# Tuning an antibody against a halobacterial MarR regulator

The target is a MarR family transcriptional regulator from Halobacteria, or possibly one domain of it: MFSDEPRSLPDWIERGYEILSSEIMEGGHGEGLPRDSARDTLIGHEDFPDNPDDAEYAIDQLLNSGWLYEVAGKLRITTPEE

The starting antibody Fv, numbered sequentially along each chain: VH: QVQLQHSGGGLEQPGGSLRISCAASGFTFSKYPMSWVRQAPGKGLQWVSTIRPDGSPTHYADSVRGRFTVSRDTSKNMVYLQMNSLRVEDTALYYCVKEKGRSTFWGQGTLVTVSS VL: DIQMTQSPATLSVSPGETVTLSCRASQSISKYVAWYRHKAGQAPMILVSGASKLASGAPARFSGSGYGTEFTLTITSLQSEDFAVYYCLQYDSYPYTFGQGTKVEVK

This is the structural model for those sequences.
């Protein structure tokens, strides 16, 4: 069990985490993903609801749960200790 | 294939209550928000309510807020609209909608008639 | 609530013509507009979402454009099934709202 992972989030929000994690790893190198870009990434994905209110809600849930964190308007993955 | 099967429509008196239902199949129900949209006779389309994939939070048009309650049961692939304090103006064909952009899908609707 | 205003209210045209329908939002909604065709006796059919993305199964003669407050749907070479009522829908923020509709009728 990862120490910083919440015990349960709804499956559709966990799918959002997977989508954003993939985008951060492939597109960003240490700066994180701007929040507006994260919302657009979720809305554009076939496995996620495509309205902006649901995308913002999912991002808020991921931030509040500690699965992501935000620095200067950019989202980053909460990584476990190596 | 996506299917949305309606049930529960009918005739009620003003002030009465009615529950309409939508059974979903052919897609992963828990991934998608579901909506109700209605059309009164001779009128345009009106969005009524939406429920997120996990059942919360819910959203309503102003004209139904406080009288209608949307809910879903993921174990049964069902969406419900509980309609209380019905008014003649609630008379409409009610559509269940699977929300997903380019692949949004609408059921055939169920008629609710409110008259004395 | 965001108001969606469609114009014209009614459009009388002949088969084979190209038409452009308009939809204006009372505030910016970015690209979060969908367009529907509604033929009497049928469920509404989505044509375009995200202002410009053609829906799955929608005929290629439909195209959308716009951003912010002004949106259009273009139908090239009108077919018999295109004489119907068309709605725009904003899905930027709840409550979602439809325009009042544009009726496209045979001249």
């Amino acid at each position: 069990m990862f120490s910083d992972e919440p015990r349960s989030l709804p499956d559709w929000i966990e799918r959002g985490y997977e989508i954003l994690s993939s985008e951060i790893m492939e597109g960003g190198h240490g700066e994180g993903l701007p929040r507006d870009s994260a919302r657009d990434t979720l809305i554009g994905h076939e496995d996620f609801p495509d309205n902006p209110d649901d995308a913002e809600y999912a991002i808020d849930q991921l931030l509040n749960s500690g699965w992501l964190y935000e620095v200067a308007g950019k989202l980053r993955i909460t990584t476990p200790e190596e | 294939q996506v299917q949305l099967q309606h049930s529960g429509g009918g005739l009620e008196q003003p002030g009465g209550s009615l529950r309409i239902s939508c059974a979903a199949s052919g897609f992963t129900f828990s991934k998608y928000p579901m909506s109700w949209v209605r059309q009164a006779p001779g009128k345009g389309l009106q969005w009524v309510s939406t429920i997120r994939p996990d059942g919360s939070p819910t959203h309503y048009a102003d004209s139904v807020r406080g009288r209608f309650t949307v809910s879903r049961d993921t174990s049964k692939n069902m969406v419900y609209l509980q309609m209380n304090s019905l008014r003649v103006e609630d008379t409409a064909l009610y559509y269940c909608v699977k929300e997903k952009g380019r692949s949004t899908f609408w059921g055939q609707g169920t008629l609710v008639t409110v008259s004395s | 609530d965001i108001q969606m205003t469609q114009s014209p209210a009614t459009l009388s045209v002949s088969p084979g013509e190209t038409v452009t329908l308009s939809c204006r939002a009372s505030q910016s909604i970015s690209k979060y507009v969908a367009w529907y065709r509604h033929k009497a006796g049928q469920a509404p059919m989505i044509l375009v979402s995200g202002a410009s993305k053609l829906a799955s199964g929608a005929p290629a003669r439909f195209s959308g454009s716009g951003y912010g407050t002004e949106f259009t749907l273009t139908i090239t070479s009108l077919q018999s099934e295109d004489f119907a009522v068309y709605y725009c829908l904003q899905y930027d923020s709840y409550p979602y709202t439809f325009g009042q509709g544009t009726k496209v009728e045979v001249k």

All structures and binding effects here are computed, and only experiments could confirm them.

## CDR-H2 and the neighboring third loops

Against the target, H:Arg52 to Tyr makes for a much worse predicted binder than the starting design. (H: and L: mark the antibody's heavy and light chains; unprefixed residues are the target's.) The arginine, in CDR-H2, lies against Trp12 and Tyr57, forms a salt bridge with Asp54 and hydrogen-bonds to the Asp53 backbone. Tyrosine cannot supply that charge, and the mutant has no reliable pose.

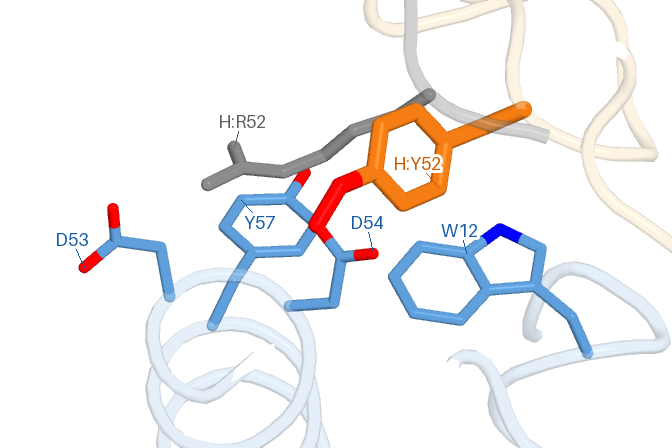
H:Arg52 to Tyr near Trp12, Asp53, Asp54 and Tyr57, with the old side chain gray, the new one orange and target residues blue. Each close-up shows one of several predicted models, with close polar atoms joined by dashes; the text counts only contacts that most of the models share.

For predicted binding, L:Tyr94 to Arg is very harmful. This CDR-L3 tyrosine rests on Asp53, so a positive charge looks like a natural partner. However, the model cannot place the mutant with confidence, leaving no contacts to explain the loss.

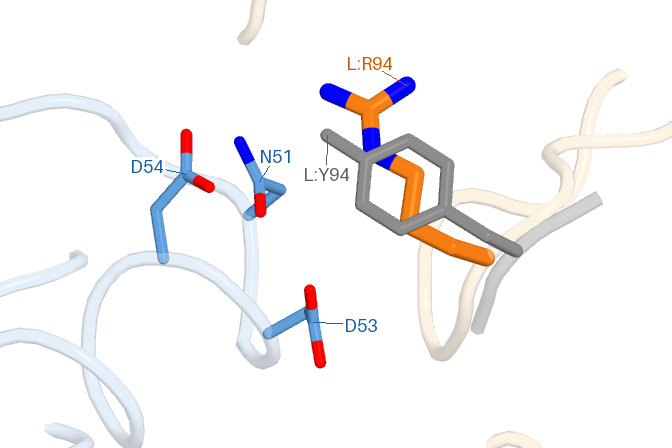
L:Tyr94 to Arg, laid onto the earlier pose, with Asn51, Asp53 and Asp54.

Modeling suggests that H:Arg102 to Tyr loosens binding. The CDR-H3 arginine only grazes Asp50, and the mutant's placement is uncertain. A positive charge may help near this acidic loop even without close contact.

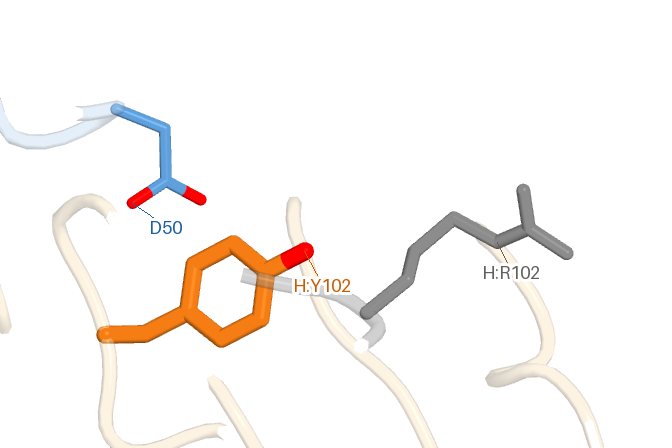
H:Arg102 to Tyr, laid onto the earlier pose, with Asp50.

L:Tyr91 to Trp makes for a far weaker binder in the prediction. The tyrosine, in CDR-L3, sits against Asn51, while the tryptophan mutant finds no dependable pose. The larger double ring may fit poorly beside this target loop.

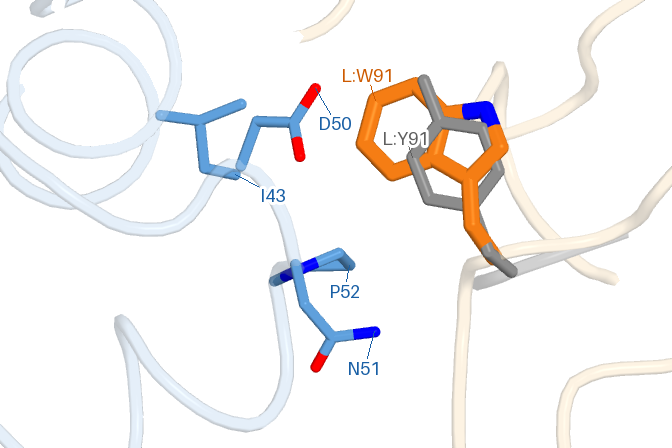
L:Tyr91 to Trp with Ile43, Asp50, Asn51 and Pro52.

## CDR-H1 and the wider binding face

For computed binding, H:Ser30 to Gly is inconsequential. Serine just brushes Trp12, glycine makes no lasting contact, and H:Pro53 picks up packing against Pro49. This CDR-H1 side chain seems to contribute little, and the starting sequence remains the working design.

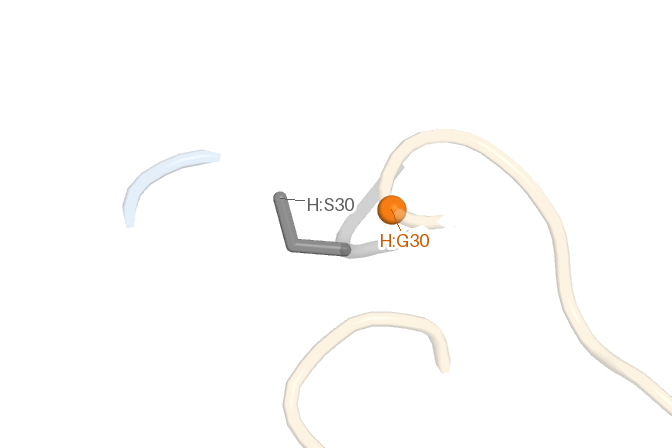
H:Ser30 to Gly, with no target residue close enough to draw.

Together, H:Tyr32 to Lys, H:Arg52 to Gln, H:Pro57 to Gly and H:Gly101 to Pro are predicted to loosen binding. Originally, H:Tyr32 skims Glu46, H:Arg52 pairs with Asp54, H:Pro57 leans on Tyr57 and the H:Gly101 backbone hydrogen-bonds to Asp50. The mutant has no trustworthy pose, and no single edit can be blamed.

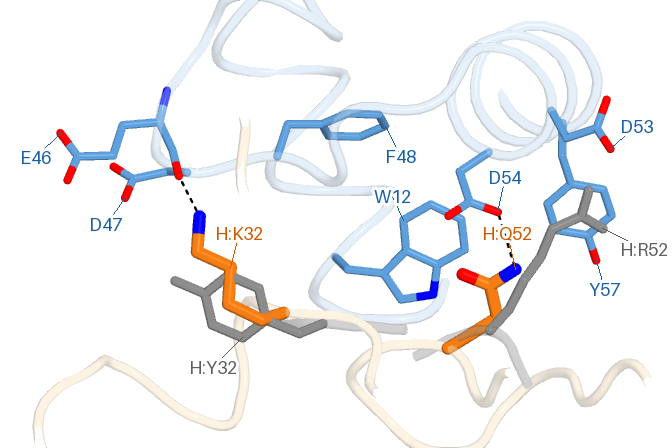
H:Arg52 to Gln and H:Tyr32 to Lys with Trp12, Glu46, Asp47, Phe48, Asp53, Asp54 and Tyr57.

Combining H:Lys31 to Asp, H:Arg52 to Tyr, H:Lys100 to His and L:Tyr94 to Arg makes for a much better predicted binder. The pose shifts. Where H:Lys31 formed a salt bridge with Asp47, H:Asp31 packs against Pro10 and hydrogen-bonds through its backbone to Trp12, despite the like charge of nearby Asp11. H:Tyr52 lies along Asp53, Asp54 and Tyr57, with a hydrogen bond to Asp54 in place of arginine's salt bridge. H:His100 gives up lysine's contacts with His45, Glu46 and Phe48 to rest on Trp12 and Pro49. L:Arg94 forms a salt bridge with Asp53.

Two of these edits fare badly alone, so their value apparently depends on their companions and the new pose. All four enter the working design.

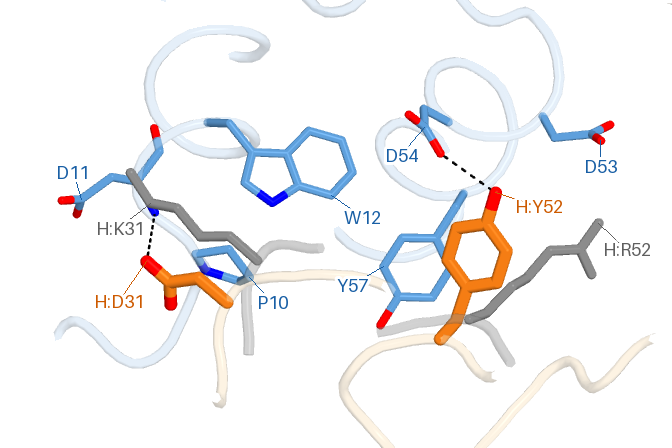
H:Arg52 to Tyr and H:Lys31 to Asp, with the old binder laid onto the new pose, near Pro10, Asp11, Trp12, Asp53, Asp54 and Tyr57.

For predicted binding, reverting H:Asp31 to Lys is very harmful. Lysine keeps the Pro10 packing and the backbone bond to Trp12, and even replaces the like-charge pairing at Asp11 with a salt bridge. These contacts do not explain the loss, but the reversion shows that aspartate matters in this background.

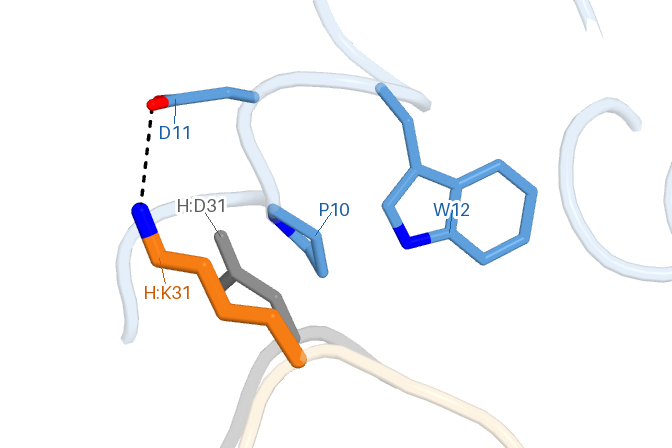
H:Asp31 to Lys with Pro10, Asp11 and Trp12.

Modeling suggests that H:Asp31 to Arg also greatly loosens binding compared with the working design. No convincing pose emerges to replace aspartate's hold on Pro10 and Trp12. With lysine and arginine both faring poorly, this spot may disfavor long, positive side chains despite the neighboring Asp11.

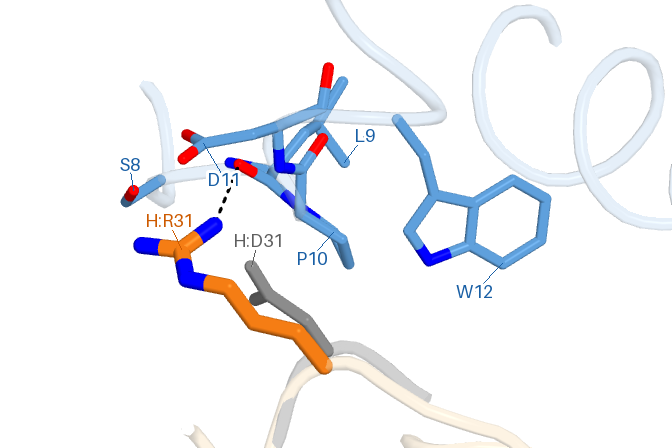
H:Asp31 to Arg with Ser8, Leu9, Pro10, Asp11 and Trp12.

## Around Tyr57 and along the light chain

H:Pro53 to Gly makes for a worse binder in the model. In the shifted pose, this CDR-H2 proline presses against Tyr57, which glycine hardly reaches. Losing the ring probably costs both nonpolar contact and loop stiffness.

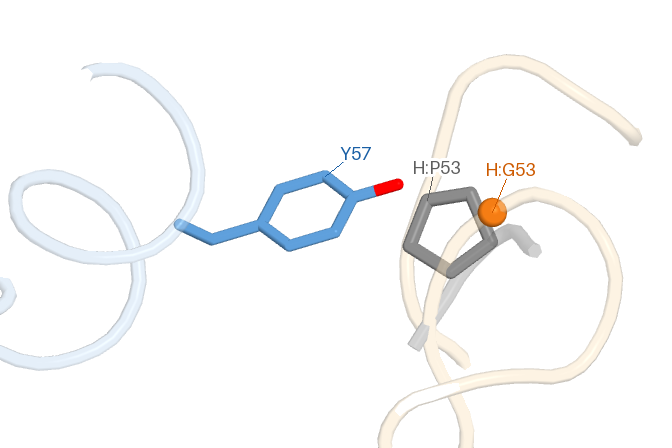
H:Pro53 to Gly beside Tyr57.

For predicted binding, L:Asp92 to Ser is beneficial. Neither residue at this CDR-L3 position holds a steady contact with the target, so the effect is presumably indirect. Removing a negative charge may ease repulsion from the acidic stretch containing Asp50, Asp53 and Asp54. The serine joins the working design.

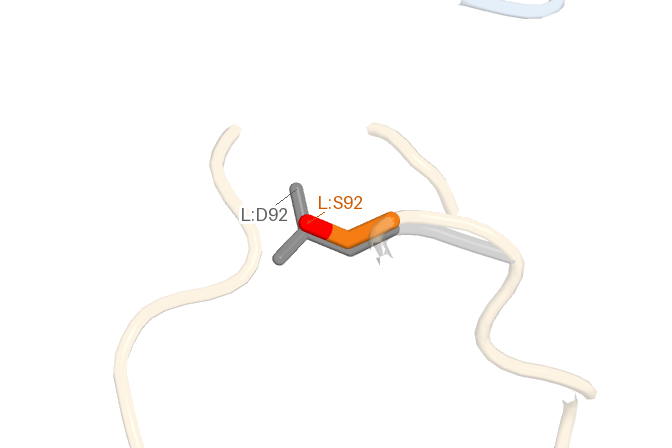
L:Asp92 to Ser, with no target residue near enough to draw.

The modeled complex suggests that L:Tyr32 to Phe leaves binding about the same. Both rings at this CDR-L1 position pack against Ile43 and Pro52, so the hydroxyl appears dispensable on this nonpolar patch. The working design keeps tyrosine.

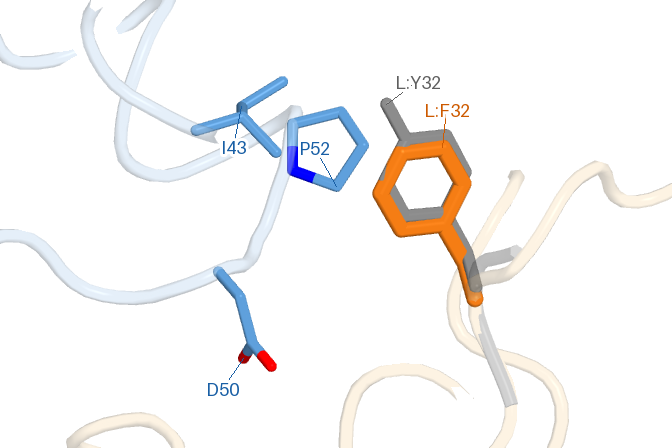
L:Tyr32 to Phe with Ile43, Asp50 and Pro52.

Against the target, H:Pro57 to Thr makes for a better predicted binder and is carried forward. Threonine packs against Tyr57 just as proline does. Elsewhere, L:Tyr91 gains contact with Asp50, while hydrogen bonds from H:Asp54 to Tyr57 and from L:Tyr96 to Asn51 drop out. That mixed exchange does not clearly explain the gain, though threonine may let CDR-H2 settle more freely.

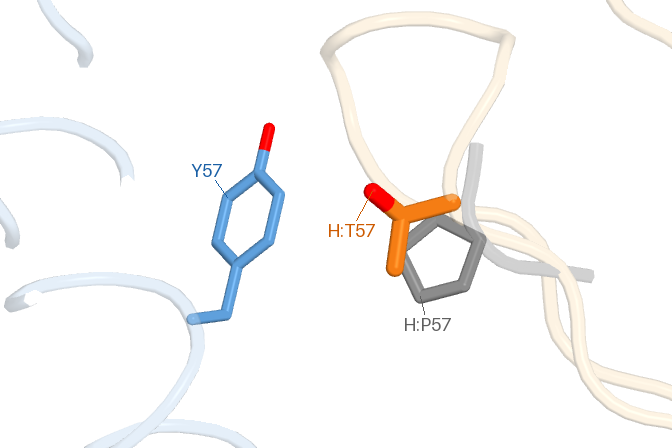
H:Pro57 to Thr beside Tyr57.

## The loops facing Trp12 and Asp50

For computed binding, the combination of H:Asp31 to Tyr, H:Tyr32 to His, L:Gly50 to Tyr and L:Tyr91 to Ser is very harmful. H:Tyr31 keeps the Pro10 and Trp12 contacts and packs against Asp11, while H:His32 loses a faint touch on Trp12. L:Tyr50 retains its backbone bond to Asp50 and adds packing against Ile43, Gly44 and Asp50.

L:Ser91, however, only brushes Asn51 and Pro52, where tyrosine packed against both and also hydrogen-bonded to Asp50. H:Pro53 loses its contact with Pro10, and H:Asp54 its bond to Gln61. The missing ring at L:91 is a plausible cause, but this mutant cannot isolate it.

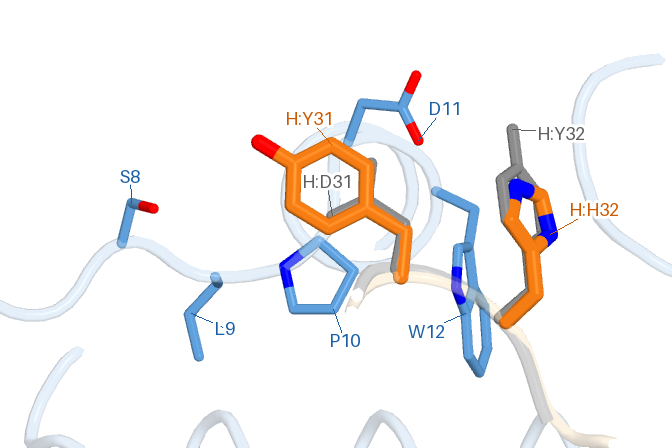
H:Asp31 to Tyr and H:Tyr32 to His with Ser8, Leu9, Pro10, Asp11 and Trp12.

Modeling suggests that L:Ala51 to Gly does not appreciably change binding. Neither residue at this CDR-L2 position engages the target consistently, so removing the methyl group probably costs little. Alanine stays.

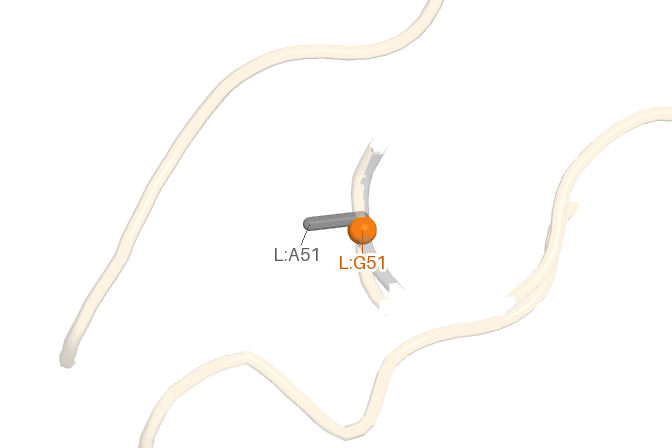
L:Ala51 to Gly, with no target residue close enough to show.

H:Pro33 to Tyr makes for a much worse predicted binder. The CDR-H1 proline rests on Trp12. Tyrosine keeps that contact, reaches Tyr57 and hydrogen-bonds to Asp54 and the Asp53 backbone, and further bonds appear elsewhere. Yet H:Tyr52 loses both its packing and its hydrogen bond with Asp54. The new ring may be crowding out a better-placed neighbor.

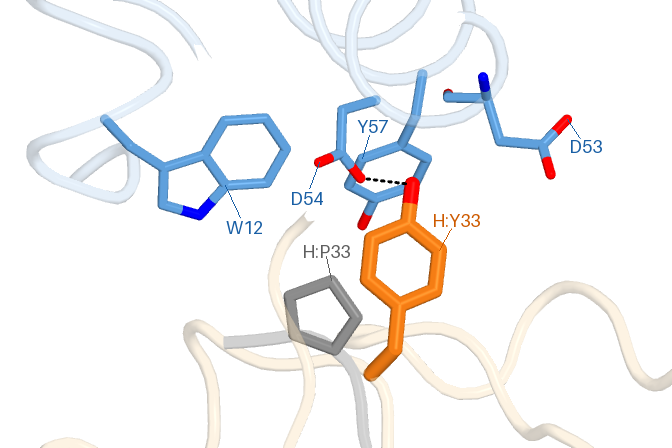
H:Pro33 to Tyr with Trp12, Asp53, Asp54 and Tyr57.

## What this target wants

The best design overall carries H:Lys31 to Asp, H:Arg52 to Tyr, H:Pro57 to Thr, H:Lys100 to His, L:Asp92 to Ser and L:Tyr94 to Arg. It is predicted to bind far better than the start, with a confidently modeled interface.

Its sequence is: VH: QVQLQHSGGGLEQPGGSLRISCAASGFTFSDYPMSWVRQAPGKGLQWVSTIYPDGSTTHYADSVRGRFTVSRDTSKNMVYLQMNSLRVEDTALYYCVKEHGRSTFWGQGTLVTVSS VL: DIQMTQSPATLSVSPGETVTLSCRASQSISKYVAWYRHKAGQAPMILVSGASKLASGAPARFSGSGYGTEFTLTITSLQSEDFAVYYCLQYSSRPYTFGQGTKVEVK

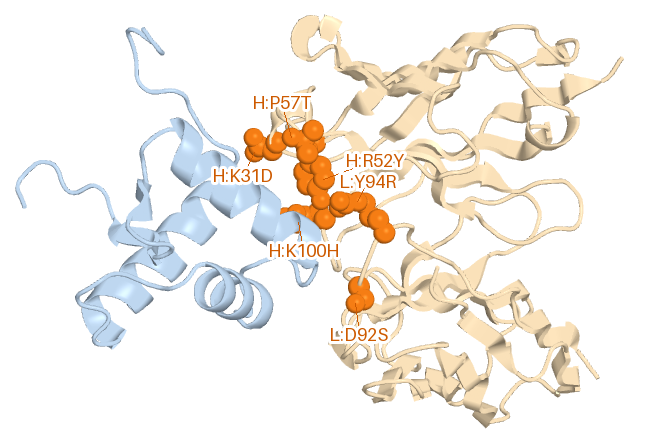
The whole final complex, with the target pale blue, the binder pale orange and side chains that differ from the start as orange spheres.

Around Pro10 and Trp12, the predictions favor compact residues: aspartate at H:31 and proline at H:33, with H:His100 touching both Trp12 and Pro49. At Tyr57, they favor close packing from CDR-H2, with proline at H:53, threonine at H:57 and a tyrosine at H:52 that also hydrogen-bonds to Asp54. H:Asp54 adds bonds to Tyr57 and Gln61.

On the light chain, the modeled interface pairs positive charges with target acids: L:Arg94 with Asp53 and L:Lys53 with Asp50. Hydrogen bonds from L:Tyr96 to Asp53 and from the L:Gly50 backbone to Asp50 support them. The predictions favor neutral serine over aspartate at L:92, a tyrosine at L:91 against Asp50, Asn51 and Pro52, and either tyrosine or phenylalanine at L:32 over Ile43 and Pro52.

They argue against lysine or arginine at H:31 in this pose, tyrosine at H:33 and glycine at H:53. In the starting background, they also disfavor tryptophan at L:91 and tyrosine at H:102. H:Tyr52 and L:Arg94 are favored only as part of the set with H:Asp31 and H:His100, and even on this acidic target, an extra salt bridge does not guarantee better predicted binding.